The target is the small subunit of exodeoxyribonuclease 7 from Alkaliphilus oremlandii.

Target sequence: MESINFEETLKKLEDVVHKLEVEELSLDDSLKIFEEGIGLYRQCSNELNKIEKKISIIIEENEEFKKVPFPHDEEES

Starting minibinder, 84 residues: SGLTPKQEEAAVRIGRKKVNAVLDASRQKPPDEATVLAKQLVRDAAAELVEEEGAKPEDATDAVQKIQAMDLKGIIQMLRERAQ

The site is mostly helical, with a nonpolar face that includes target F6, L10, L13, V17, L20, L27, L31, F34, I38 and Y41. Charged and polar residues border it, and target E23 to S26 form a loop. Structures and changes in binding are computational predictions, none of them checked by experiment. Each mutant is made from and compared with the best design so far, called the reference. Mutated residues belong to the binder, and their contact partners to the target.

The first mutant carries A46H and D62R. In helix 2, A46 rests against target L27, while D62 in helix 3 has no steady partner. The mutant ranks far higher and becomes the reference. H46 still meets L27 and R62 has no lasting contact, so the contacts do not explain the gain.

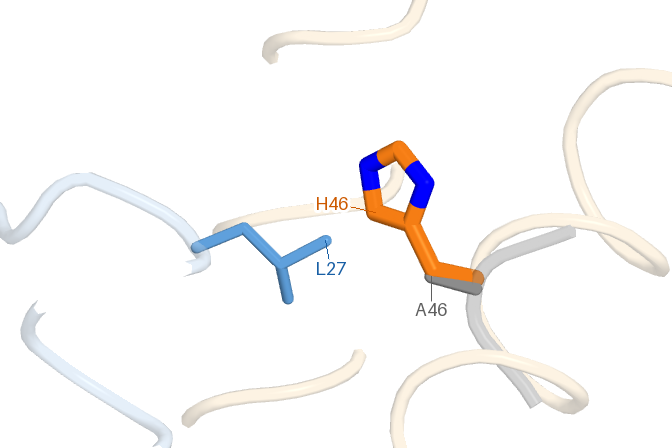
A46H beside target L27, with the old side chain gray, the new one orange and the target blue. These views use one predicted model apiece and draw its polar contacts as dashes; the discussion ignores those that don't recur across predictions.

I76F and L79V alter helix 3, where I76 touches target L10, L13 and E14, and L79 touches F6, L10, Y41 and C44. The pair is computed to be strongly unfavorable. Both positions keep their partners and V79 adds L48, but binder L72 loses target L13. The new shapes may disturb neighboring packing.

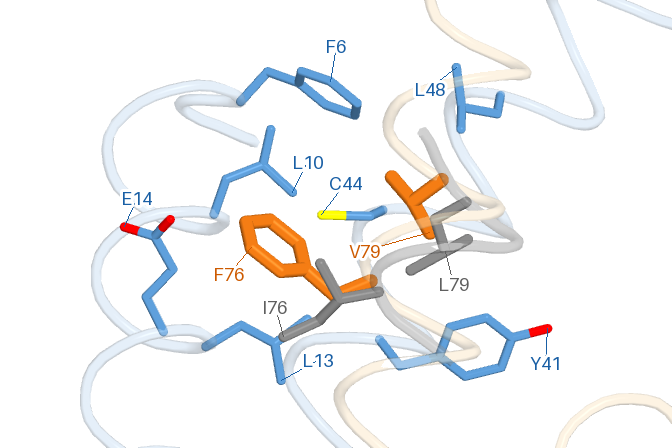
L79V and I76F among target F6, L10, L13 and Y41.

Next come K39M, Q68L and R80K. K39 in helix 2 and R80 in helix 3 form salt bridges with target E35 and E14, respectively, and Q68 in helix 3 hydrogen-bonds to S30. The ranking is essentially unchanged. K80 keeps its bridge, while M39 and L68 retain packing, which may compensate for their lost polar bonds.

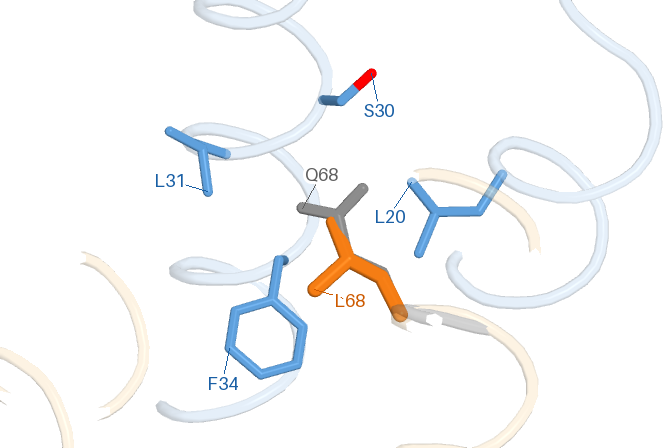
Q68L near target L20, S30 and F34.

P31D, T61F and Q65Y replace a loop proline lying against target R42 and two helix 3 residues: T61 on L27, and Q65, which hydrogen-bonds to the backbone of L20, E23 and L25. This mutant ranks far lower. D31 gains a salt bridge to R42 and F61 stays on L27, but Y65 trades the backbone bonds for a bond to S30. That trade or the added bulk could be responsible.

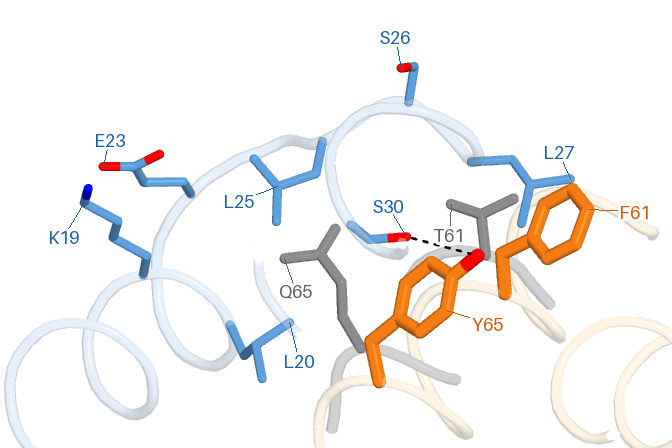
Q65Y and T61F with target L20, E23, L25, L27 and S30.

L72A, I75N and R82Y all lie in helix 3. L72 sits among target L13, V17, F34 and G37, I75 meets Y41, and R82 bonds to S45, N49 and E52. The set is computed to be unfavorable. A72 only grazes V17, N75 puts a polar amide against Y41, and Y82 keeps only E52 as a polar partner. Any of these may contribute.

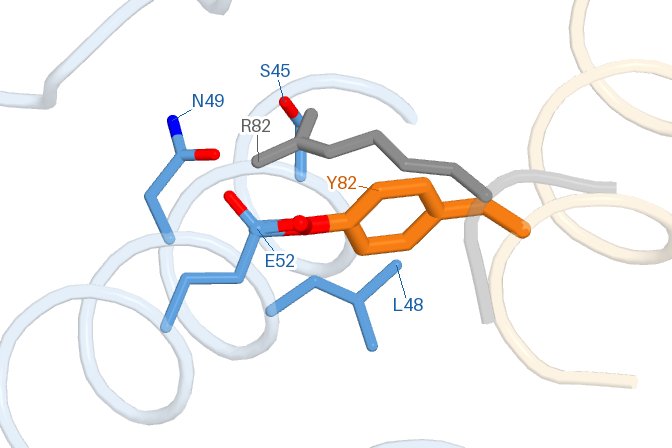
R82Y facing target S45, L48, N49 and E52.

A21R, at a helix 1 position without steady contact, is combined with T61V, at target L27, and L79A, at F6, L10, Y41 and C44. The result is about level with the reference. R21 remains unengaged, V61 keeps L27 and A79 reaches only F6. The contacts leave unclear why that lost packing is tolerated.

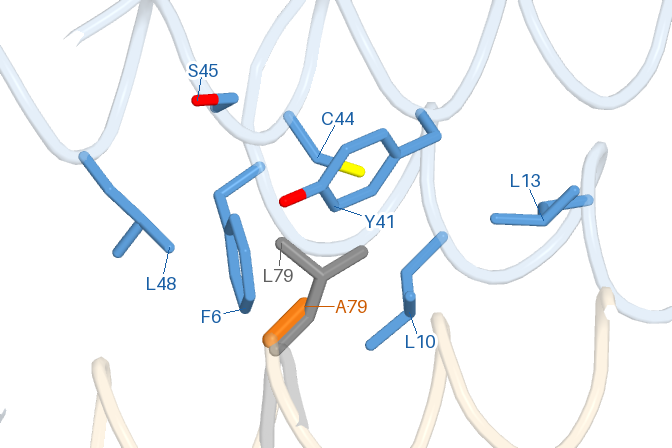
L79A among target F6, L10, Y41 and C44.

K39L, Q68M and I75L change the residues that bridge to target E35, hydrogen-bond to S30 and lean on Y41, respectively. The mutant ranks higher, and all three mutations are carried forward. L39 loses the bridge but adds F34, M68 lies against L20, S30 and F34, and L75 stays on Y41. A better nonpolar fit around the two aromatic rings is plausible, though no single mutation can be credited.

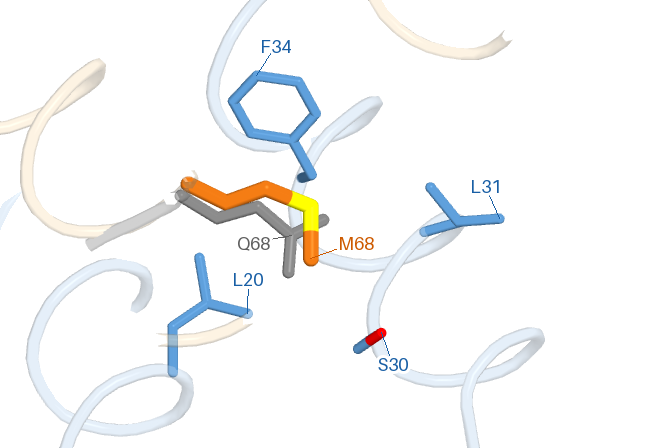
Q68M beside target L20, S30 and F34.

Q65Y, R80H and R82V replace the glutamine bonded to the target backbone and the arginines paired with target E14 and E52. Together they are computed to be strongly unfavorable. No reliable bound arrangement emerges, so the new contacts are unknown. Losing several polar anchors at once is a possible cause.

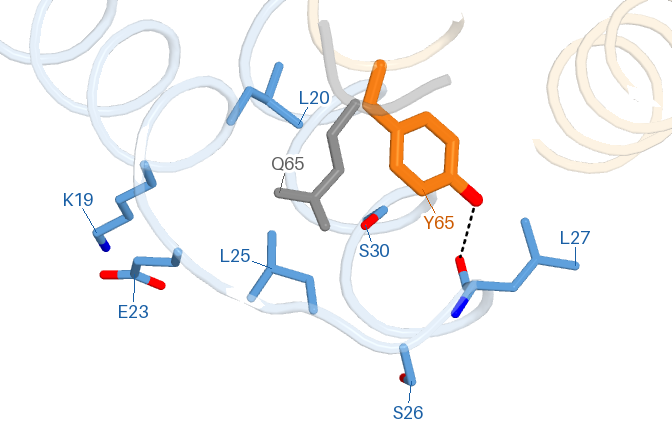
Q65Y with target L20, E23 and L25.

In the L39F and T61H mutant, the outgoing leucine touches target L31, F34 and E35, and the threonine touches L27. It ranks far lower. F39 loses F34, H61 hydrogen-bonds to the backbone of L25 and L27, and binder R43 loses its salt bridge with target D28. The rings may shift how the binder sits.

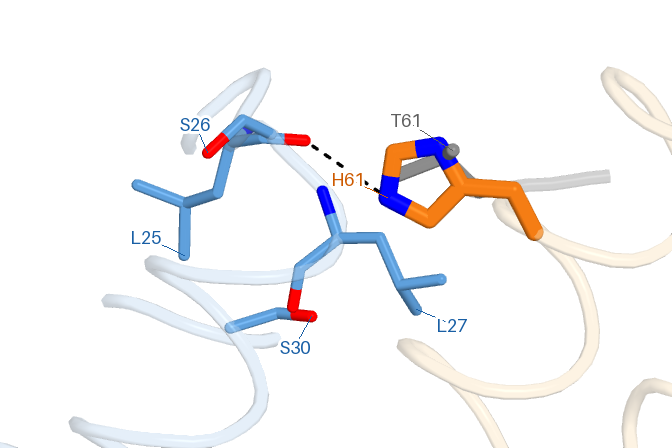
T61H next to target L25, S26 and L27.

M68V and K73G shorten two helix 3 side chains. M68 contacts target L20, S30 and F34, while K73 touches V17 and pairs with E21. The computed effect is roughly neutral. V68 retains L20 and F34, and G73 scarcely reaches V17, suggesting that the E21 bridge is dispensable here.

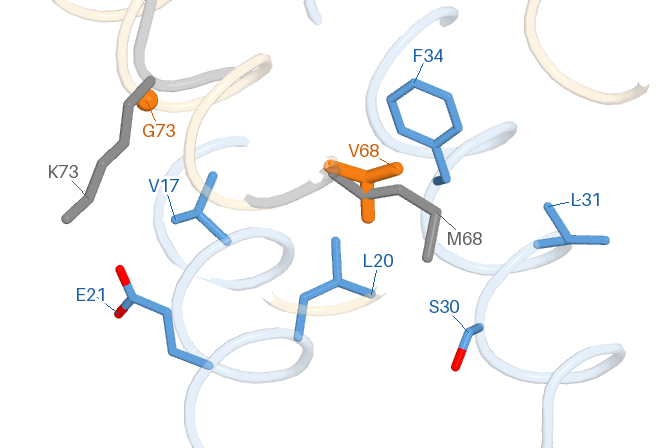
M68V and K73G with target V17, L20, E21 and F34.

R43L and T61Y affect the helix 2 arginine that pairs with target D28 and lies on L31, and the threonine on L27. The ranking falls sharply. L43 merely brushes L27, while Y61 hydrogen-bonds to the backbone of L25, S26 and L27. These bonds apparently cannot offset the missing salt bridge, the bulk beside the loop, or both.

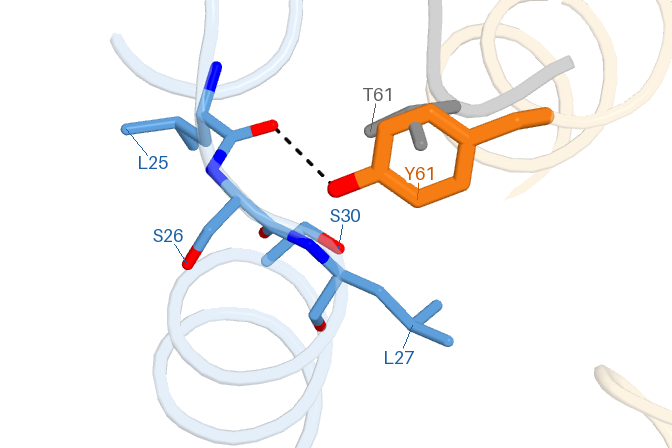
T61Y alongside target L25, S26 and L27.

V42M accompanies M68Q, a return to the starting residue. V42 in helix 2 touches target L31 and F34, and M68 touches L20, S30 and F34. The pair is computed to be favorable and gives the new reference. M42 rests on F34, and Q68 keeps the packing while hydrogen-bonding to the side chain and backbone of S30. Those bonds may help, but earlier mutants tolerate their loss, so M42 could matter as much or more.

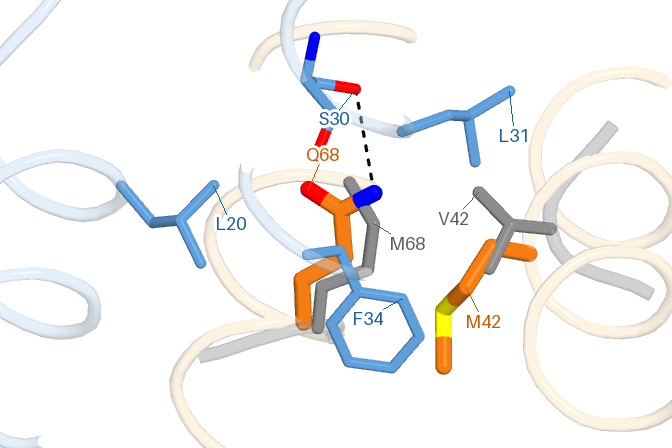
M68Q and V42M near target S30, L31 and F34.

T61L and L79H follow, with T61 on target L27 and L79 now among F6, Y41, C44, S45 and L48. The mutant ranks lower. L61 adds S26, and H79 keeps its neighbors while bonding to the backbone of Y41 and S45. Burying a polar ring may cost more than these bonds return, or L61 may crowd the loop.

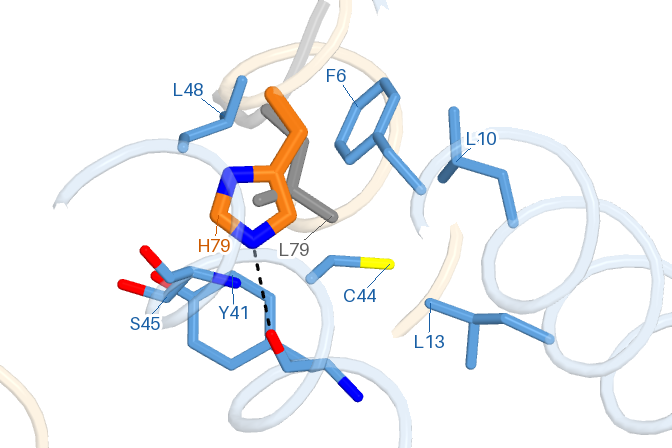
L79H among target F6, Y41, S45 and L48.

L39Y and D71T replace residues in helices 2 and 3 that both touch target F34, with L39 also meeting E35. The ranking hardly moves. Y39 lies on L31 and E35, and T71 keeps F34. New contacts from binder A38 and L72 to target I38 may balance the shift.

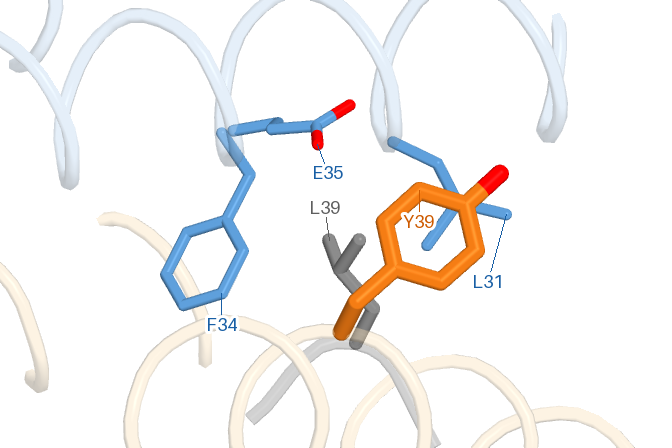
L39Y beside target L31, F34 and E35.

R62H, Q68W and R82L are introduced together. In this reference, R62 touches target E24 and bonds to the L25 backbone, Q68 bonds to S30, and R82 to S45, N49 and E52. The combination ranks far lower. All those bonds disappear, leaving H62 on E24, W68 on F34 and L82 on L48. Both the lost bonds and tryptophan's size may be involved.

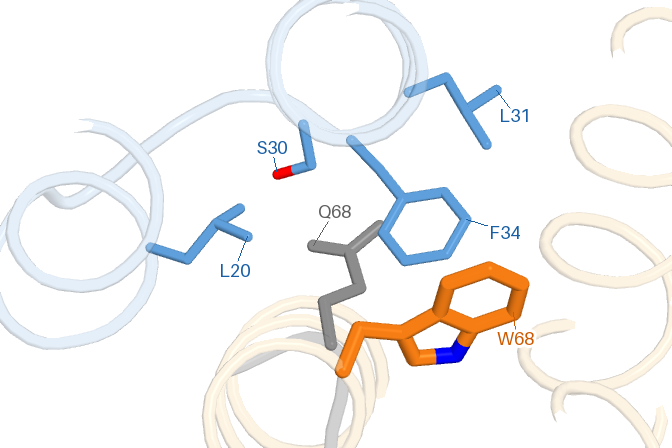
Q68W with target L20, S30 and F34.

D32G is paired with L79A. D32 in helix 2 only skims target R42, whereas L79 contacts F6, Y41, C44, S45 and L48. The change is computed to be unfavorable. G32 remains marginal and A79 keeps only F6. Lost packing is a candidate reason, but L79A is tolerated in an earlier mutant, so the surrounding sequence or glycine's weak helix preference may matter.

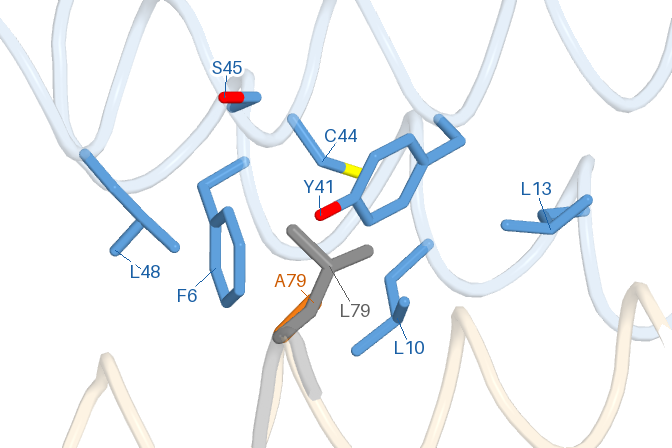
L79A facing target F6, Y41, C44 and L48.

K73Y and L79N replace the lysine paired with target E21 and the same leucine between F6 and Y41. This mutant ranks lower. Y73 keeps V17 and hydrogen-bonds to E21, while N79 retains only Y41 and L48. Since position 73 tolerates glycine, the amide in largely nonpolar surroundings is the likelier cause.

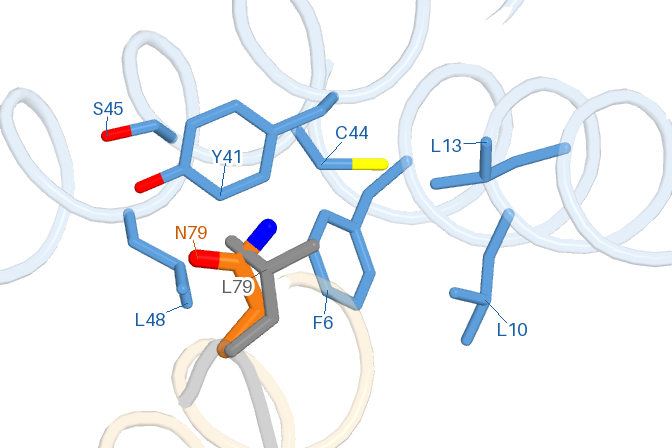
L79N near target F6, Y41 and L48.

The best design overall is the reference established by V42M and M68Q. It differs from the start by K39L, V42M, A46H, D62R and I75L, ranks far higher, and has a confidently predicted interface.

Final sequence: SGLTPKQEEAAVRIGRKKVNAVLDASRQKPPDEATVLALQLMRDAHAELVEEEGAKPEDATRAVQKIQAMDLKGLIQMLRERAQ

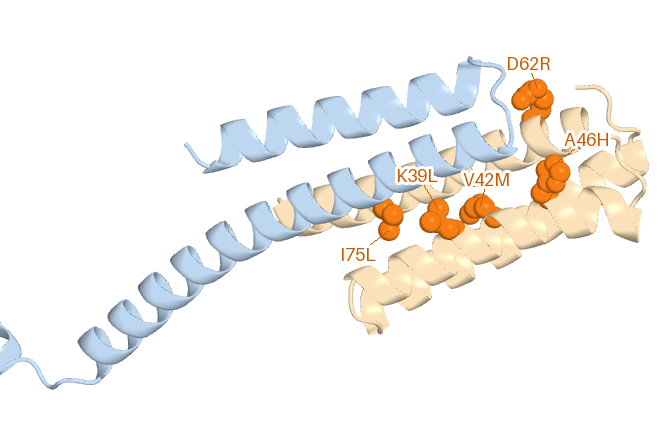
The final complex, with the target pale blue, the binder pale orange and side chains that differ from the start as orange spheres.

For this target, the predictions favor a binder whose helix 3 lays aliphatic side chains along the nonpolar face: L72 on target L13, V17 and F34, L75 on Y41, I76 on L10 and L13, and L79 between F6 and Y41. From helix 2, binder L39 and M42 cover target F34. Around this core, the favored polar contacts join binder Q65 to the backbone in and near the target loop, R43 to target D28, and R82 to target S45, N49 and E52. Binder H46 and R62 are favored as a pair, for reasons that remain uncertain.

Binder position 61 appears best kept small, as threonine or valine, while position 68 accepts glutamine or a moderate nonpolar side chain, and position 73 seems permissive. The predictions argue against rings at 61 or 65, tryptophan at 68, polar residues at 79, and removal of the arginines at 43 and 82, even where new hydrogen bonds appear. Because every mutant combines mutations, each of these preferences is an inference from grouped changes.